The target is a methyltransferase domain-containing protein from Nocardioides. Its site comprises the edge and face of a beta sheet, together with neighboring helices and loops.

Target sequence: LCHGVLEVVDDPAAALATIASVLRPGGVLSLLVAQRHAAVVARAMAGHFHQARAMLDDPEAGGRPGRRFTREELTGLLVAAGLEPTAVHAVRVFADLVPGSLLDLEPGATSALVELEQAVAERPEYLPLATQVHVLAKR

Starting 90-residue minibinder: SSRRVERLFRFIALLPLLIEESESEEERREVLEEFRREIEEYAERNGLYVTFIEIPAKSGSVLVAILIFDENGRLIGINLMPFRRRRRRQ

Predicted structure:
């Protein structure tokens, strides 16, 4: 899967402002972005401890173009653009942790994983583990 | 109404996970076309109009914008998601 949308634009605040200007009042934005907390965990699990440490407070650290957001940072950007967050969903809480070979060995494992992902999508205790954050926001 | 659009967007929140299961550019295309058809059928059942725009992005990614219009042609929803097959970490 690709990374989040905002990590591939030069100016996330400007992009969001443009989006808000073209939506009618009450219009809805759906946005998927990469989350920093899960990226820190992934770097640490790969043994890249210095990279993981650098990423704790720096959305652009970690040696890869683009940046990762926390929910709080994303919410701040959305509100600043005149977009009110109405829902937040965790995406890929477990999907990047499960070896693909396990999914290949068990019939129905992929469907069960998707169901598990859906079951935790709105539970706040799992959001920091999610590789991506899905947000719905209204103008 | 925005409720119909929110429901549609919640359905497509699974799309990134399904794209990760694709092994090739051709499989990715087939998955995207299947989702495009499902999204269009959902929109038709709910009286909405849908347009897809693919925008090349940095690093070979493709940004897909899904634009939702109401019966009067007003833009009531935007879904932004990048599409590029990513190798799984094992």
């Amino acid at each position: 899967l690709c990374h989040g949308v905002l990590e591939v634009v030069d100016d996330p605040a400007a992009a969001l402002a443009t989006i808000a200007s073209v939506l009618r009042p009450g219009g809805v934005l759906s946005l998927l972005v990469a989350q920093r907390h899960a990226a820190v965990v992934a770097r640490a699990m790969a043994g890249h401890f210095h990279q993981a440490r650098a990423m704790l407070d720096d959305p652009e650290a970690g040696g890869r173009p683009g940046r990762r957001f926390t929910r709080e940072e994303l919410t701040g950007l959305l509100v600043a653009a005149g977009l009110e967050p109405t829902a937040v969903h965790a995406v890929r809480v477990f999907a990047d942790l499960v070896p693909g070979s396990l999914l290949d060995l068990e019939p129905g494992a992929t469907s069960a994983l998707v169901e598990l992902e859906q079951a935790v999508a709105e539970r706040p205790e799992y959001l920091p583990l999610a590789t991506q954050v899905h947000v719905l926001a209204k103008r | 109404s925005s409720r119909r659009v929110e429901r549609l967007f919640r359905f497509i929140a699974l799309l990134p996970l399904l794209i990760e299961e694709s092994e090739s550019e051709e499989e990715r295309r087939e998955v995207l076309e299947e989702f495009r058809r499902e999204i269009e059928e959902y929109a038709e059942r709910n009286g909405l109009y849908v347009t897809f725009i693919e925008i090349p992005a940095k690093s070979g990614s493709v940004l897909v914008a899904i634009l939702i219009f109401d019966e009067n042609g007003r833009l009531i929803g935007i879904n932004l998601m990048p599409f590029r097959r990513r190798r799984r970490r094992q």

At the start, the binder's third strand paired with the backbone of target Val28 and Ser30, while its first helix lay across the sheet. All structures and binding outcomes here were predicted by computation, and none was measured. Each variant introduced binder substitutions into the best design so far, called the parent.

## Variant 1: Leu18Gln/Glu20Asp

In the loop after the first helix, Leu18 had no steady target contact, and Glu20 grazed target Leu1 and Arg92. The pair came out ahead in the prediction and was carried forward. Gln18 now rested against target Val114, and Asp20 formed a salt bridge with target Arg92. Either contact may have helped anchor the loop.

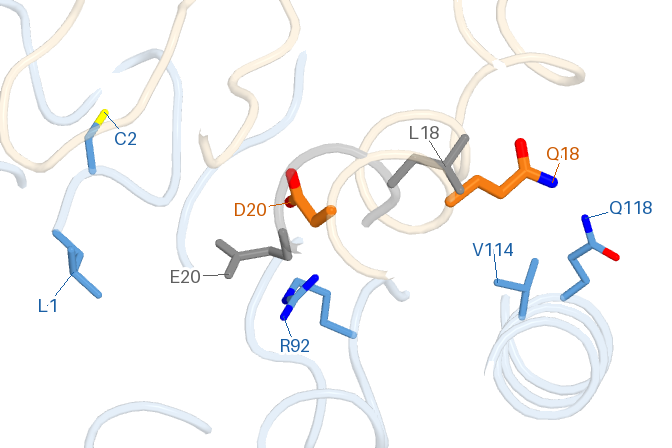
Leu18Gln and Glu20Asp, with old side chains in gray, new ones in orange, and target residues including Arg92 and Val114 in blue. Each close-up shows one of several predicted models, with close polar atoms joined by dashes; the text counts only contacts that most of the models share.

## Variant 2: Glu6Leu/Leu14Ser/Arg87Phe

In the first helix, Glu6 touched target Val28 and hydrogen-bonded to Thr86, while Leu14 contacted target Val91, Glu117 and Gln118. Arg87, in the tail, had no steady partner. The calculation strongly disfavored this variant and found no reliable binding arrangement. Removing both a hydrogen-bonding group and hydrophobic bulk may have unseated the helix.

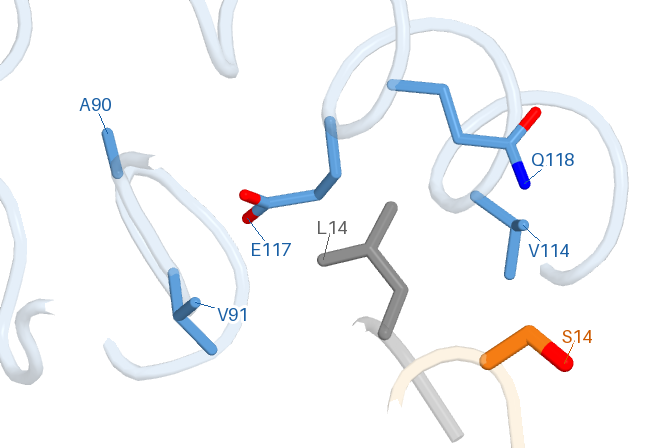
Leu14Ser with target Val91, Glu117 and Gln118.

## Variant 3: Arg10Lys/Glu21Gln

Helix residue Arg10 formed a salt bridge with target Glu122 and touched Leu136, while loop residue Glu21 paired with target Arg92. The prediction was essentially unchanged, so the parent stayed. Lys10 kept the bridge and touched target His89, whereas Gln21 only brushed target Leu103. The bridge from position 21 therefore seemed dispensable.

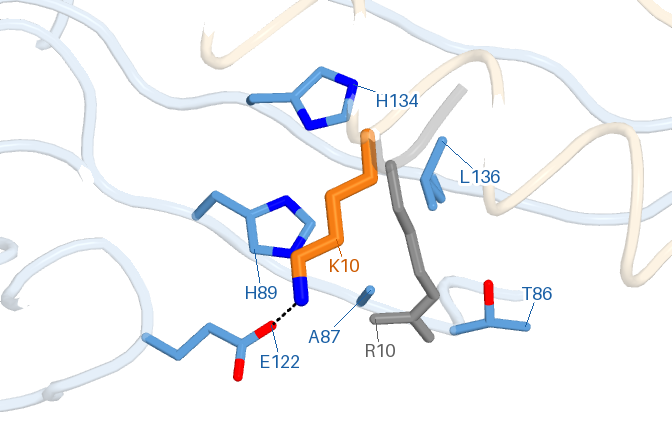
Arg10Lys with target His89, Glu122 and Leu136.

## Variant 4: Glu6Gln/Leu75Lys/Ile76Thr

Glu6 contacted target Val28 and Thr86. At the entrance to the third strand, Leu75 lay against target Val22 and Leu23, and Ile76 against target Arg24. The modelled interaction became much weaker. Gln6 preserved its contacts and Thr76 added a hydrogen bond to target Arg24, but Lys75 lost target Leu23. Since the backbone pairing survived, poorer hydrophobic packing was a plausible cause.

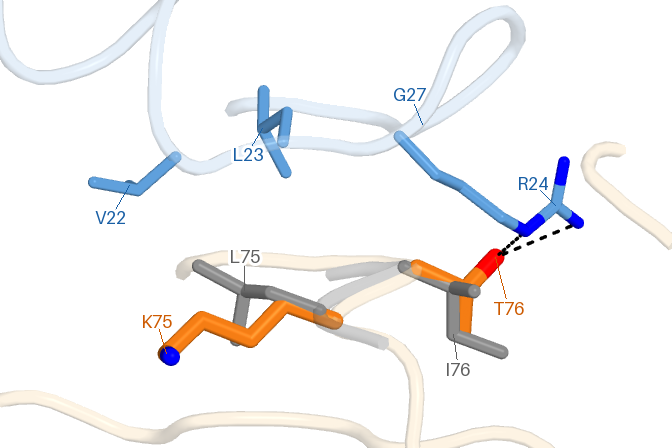
Leu75Lys and Ile76Thr with target Val22, Leu23 and Arg24.

## Variant 5: Asn79Glu/Pro82Tyr

On the third strand, Asn79 hydrogen-bonded to target Ser30, and Pro82 sat against target Gly4 and Leu32. This variant fell far behind in the prediction and could not be placed with confidence. A partly buried charge or a bulky ring may have disrupted the strand pairing.

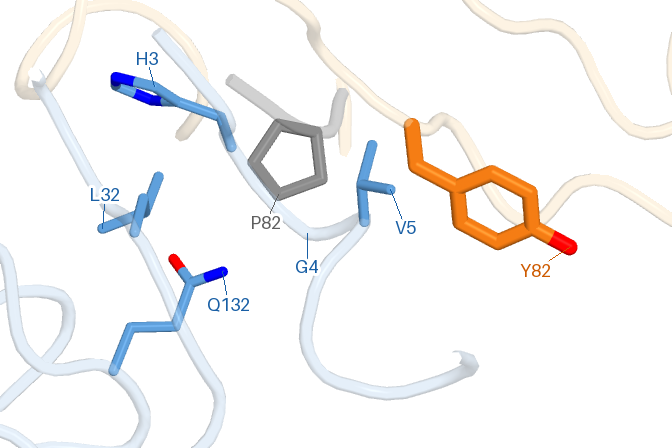
Pro82Tyr with target Gly4 and Leu32.

## Variant 6: Ile78Trp/Arg87Met

Strand residue Ile78 nestled against target Leu23 and Leu29, its backbone bonded to target Val28 and Ser30. Arg87 lacked a steady contact. The calculation heavily disfavored the pair, yielding no dependable complex. Tryptophan was perhaps too large for the space isoleucine filled.

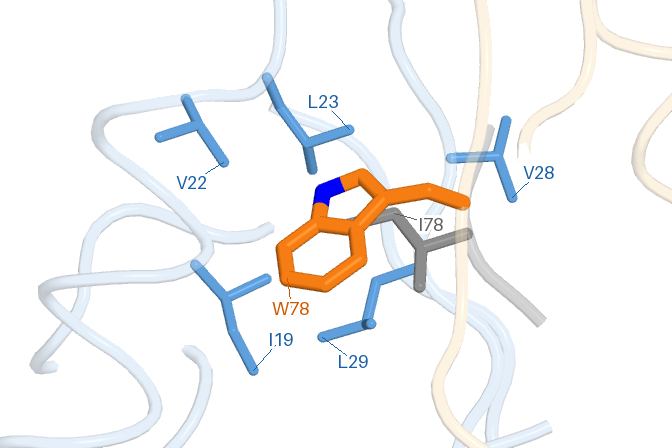
Ile78Trp with target Leu23 and Leu29.

## Variant 7: Asp20Ser/Asn79Arg/Arg89Leu

Asp20 bridged to target Arg92, Asn79 bonded to target Ser30, and tail residue Arg89 had no regular partner. The variant came out far behind in the prediction, its placement uncertain. Together with variant 5, this suggested that position 79 tolerates long, charged side chains poorly, although neither variant changed it alone.

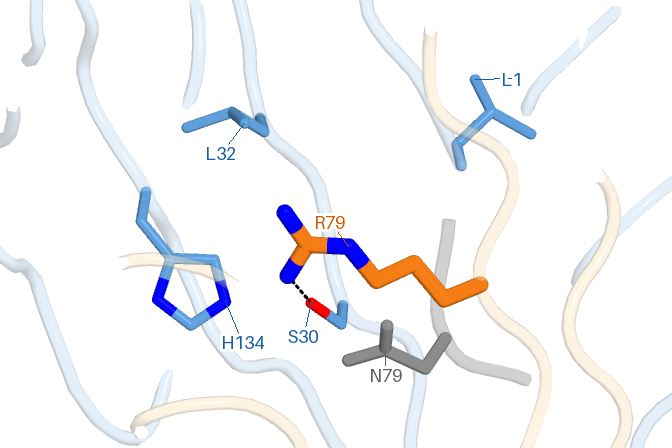
Asn79Arg with target Ser30, Leu32 and His134.

## Variant 8: Ser59Asp

Loop residue Ser59 touched target Leu1. With aspartate, the modelled interaction got stronger, and this design became the parent. Asp59 contacted both target Leu1 and Cys2 and hydrogen-bonded to the latter's backbone. A carboxylate is a good acceptor for a backbone amide, which probably explained the gain.

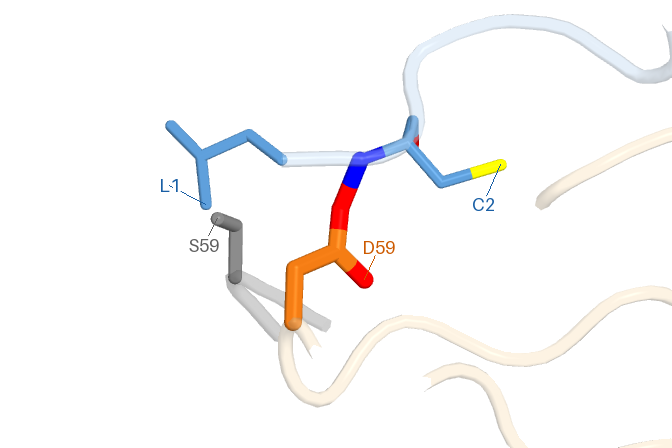
Ser59Asp with target Leu1 and Cys2.

## Variant 9: Pro16Ala

Pro16, just beyond the first helix, leaned on target Leu32. Alanine was strongly disfavored by the calculation. It made no steady contact, binder Glu6 lost its bond to target Thr86, and binder Leu14 lost target Val91 and Glu117. Proline's rigid ring probably shaped the loop as well as supplying packing.

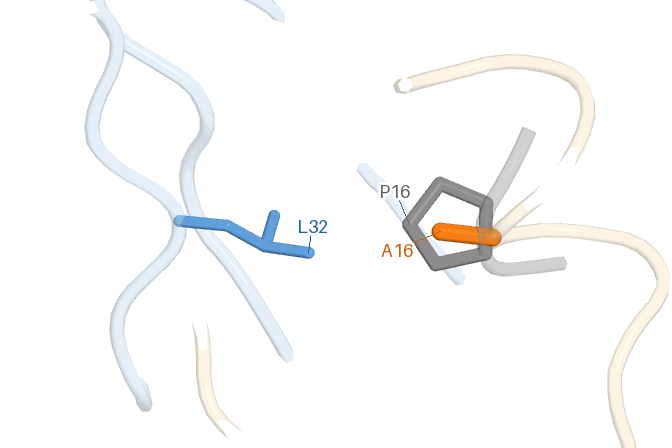
Pro16Ala with target Leu32.

## Variant 10: Met81Asn/Arg88Glu

Strand residue Met81 lay against target His134, while tail residue Arg88 had no lasting contact. The pair came out behind in the prediction. Asn81 merely grazed target Leu32, Glu88 found no partner, and the binder shifted. A shorter, polar side chain at position 81 may have covered the sheet less well.

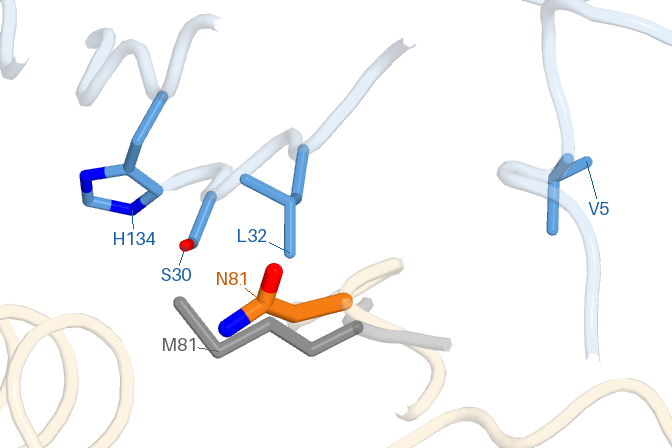
Met81Asn with target Leu32 and His134.

## Variant 11: Ala57Gly/Ile76Val

Ala57, on the first strand, had no steady target contact in the parent, and Ile76 touched target Arg24. The modelled interaction weakened greatly. Val76 kept its backbone bond to target Val28 but lost the Arg24 contact, and the binder moved. Reduced packing, a strand loosened by glycine, or both could have been responsible.

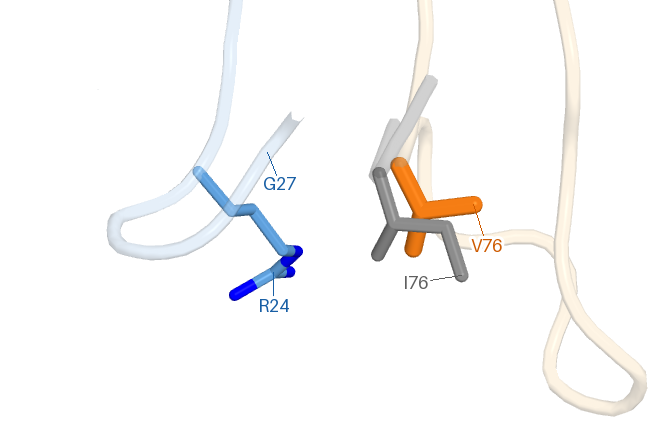
Ile76Val with target Arg24 and Gly27.

## Variant 12: Val5Glu/Arg86Lys/Gln90Leu

Binder Val5, in the first helix, touched target Val28. In the tail, Gln90 met target Ser101 and Arg86 had no steady partner. The calculation strongly disfavored the combination and gave no trustworthy placement. Putting a charge against hydrophobic target Val28 was one possible cause.

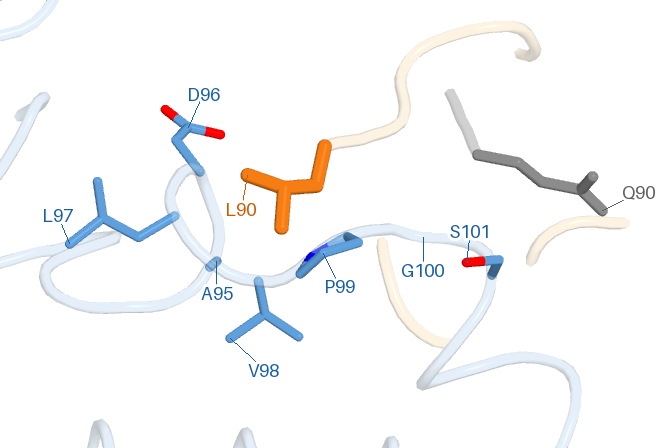
Gln90Leu, overlaid on the parent's pose, with target Gly100 and Ser101.

## Variant 13: Leu80Asp

Strand residue Leu80 contacted target Val5 and Leu31, pairing through its backbone with target Ser30 and Leu32. This substitution fell far behind in the prediction. Asp80 hydrogen-bonded to the backbone of target Val5 and Leu32, but the backbone-to-backbone bond with Leu32 disappeared and the binder shifted. The new bonds probably could not repay the cost of burying a charge.

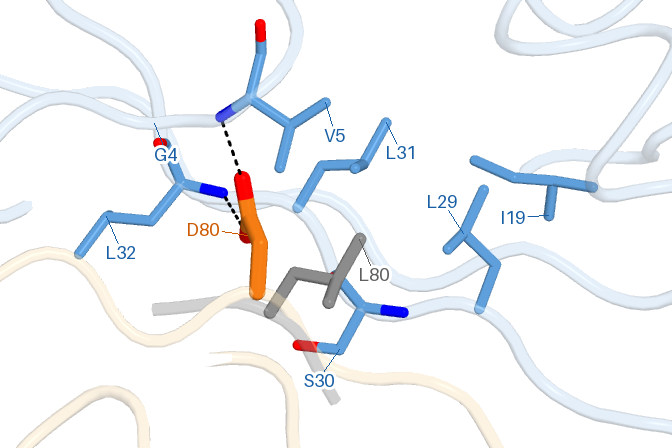
Leu80Asp with target Val5, Leu31 and Leu32.

## Variant 14: Leu75Tyr/Gly77Val/Pro82Thr

Leu75 touched target Val22 and Leu23, strand residue Gly77 skimmed target Leu23 and Val28, and Pro82 met target Gly4 and Leu32. The modelled interaction got much weaker, and no convincing complex emerged. Extra bulk at positions 75 and 77 may have crowded the sheet edge, though losing proline could also have mattered.

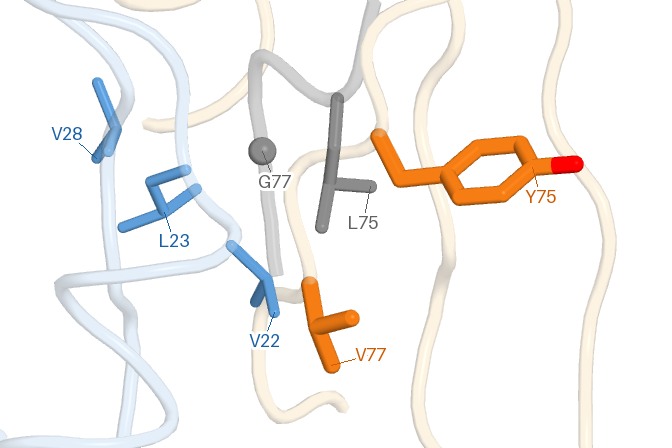
Leu75Tyr and Gly77Val, overlaid on the parent's pose, with target Val22, Leu23 and Val28.

## Variant 15: Asp20Gln/Arg74Glu/Arg86Leu

Asp20 bridged to target Arg92, loop residue Arg74 lay against target Arg24, and Arg86 had no steady contact. The calculation favored this variant, and all three substitutions were kept. Gln20 gave up the bridge and only brushed target Thr110, so that bridge was apparently not essential. Glu74 still touched target Arg24, and Leu86 found no partner.

Elsewhere, binder Arg10 and Pro16 gained target His89 and Val114, respectively, while binder Leu14 traded its packing for a backbone hydrogen bond to target Gln118. Relieving repulsion beside target Arg24 may have helped, but no substitution could be credited alone.

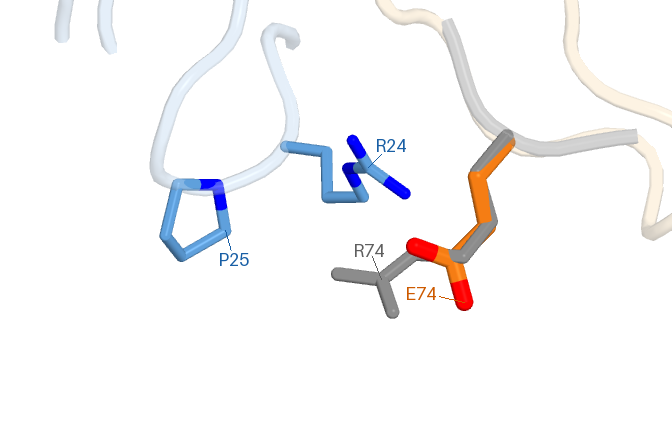
Arg74Glu with target Arg24 and Pro25.

## Variant 16: Ser22Ala/Ile76Val

Loop residue Ser22 had no steady contact, while Ile76 rested on target Arg24. The pair came out far behind in the prediction. Val76 retained its contacts and binder Glu74 gained a salt bridge to target Arg24. However, the binder lost Asp59's bond to target Cys2, Leu75's contact with target Leu23, and Arg87's bridge to target Asp104. Contacts at the substituted positions did not explain so large a drop.

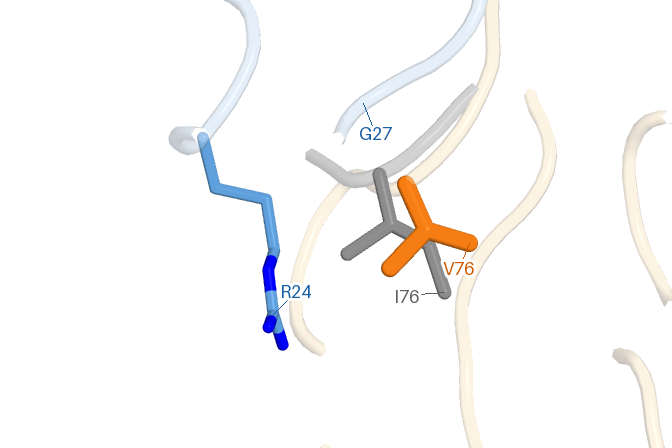
Ile76Val beside target Arg24 and Gly27.

## The resulting design

Variant 15 was the best overall, far ahead of the start in the prediction and with a confidently modelled interface. It carried Leu18Gln/Glu20Gln/Ser59Asp/Arg74Glu/Arg86Leu.

Final sequence: SSRRVERLFRFIALLPLQIQESESEEERREVLEEFRREIEEYAERNGLYVTFIEIPAKDGSVLVAILIFDENGELIGINLMPFRRLRRRQ

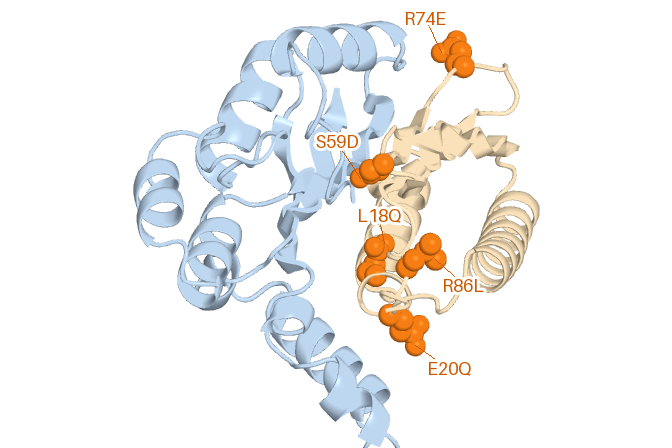
The final complex, with the target in pale blue, the binder in pale orange, and side chains that differ from the start as orange spheres.

## What this target wants

The predictions favor a binder strand paired with target Val28, Ser30 and Leu32. In and beside it, they favor hydrophobic Leu75, Ile76, Ile78, Leu80 and Met81, with compact Gly77, Asn79 and Pro82. Of these, only Leu80 was tested alone, though every variant replacing Ile76 fell far behind.

Around that strand, they favor proline at binder position 16 and aspartate at 59, facing the backbone of target Cys2. More tentatively, they favor hydrophobic residues at binder positions 5 and 14, a positive charge at 10 for target Glu122, and an acid at 74 near target Arg24. The changes to avoid appear to be charges in hydrophobic contacts, added bulk along the paired strand, and trading close packing for extra hydrogen bonds.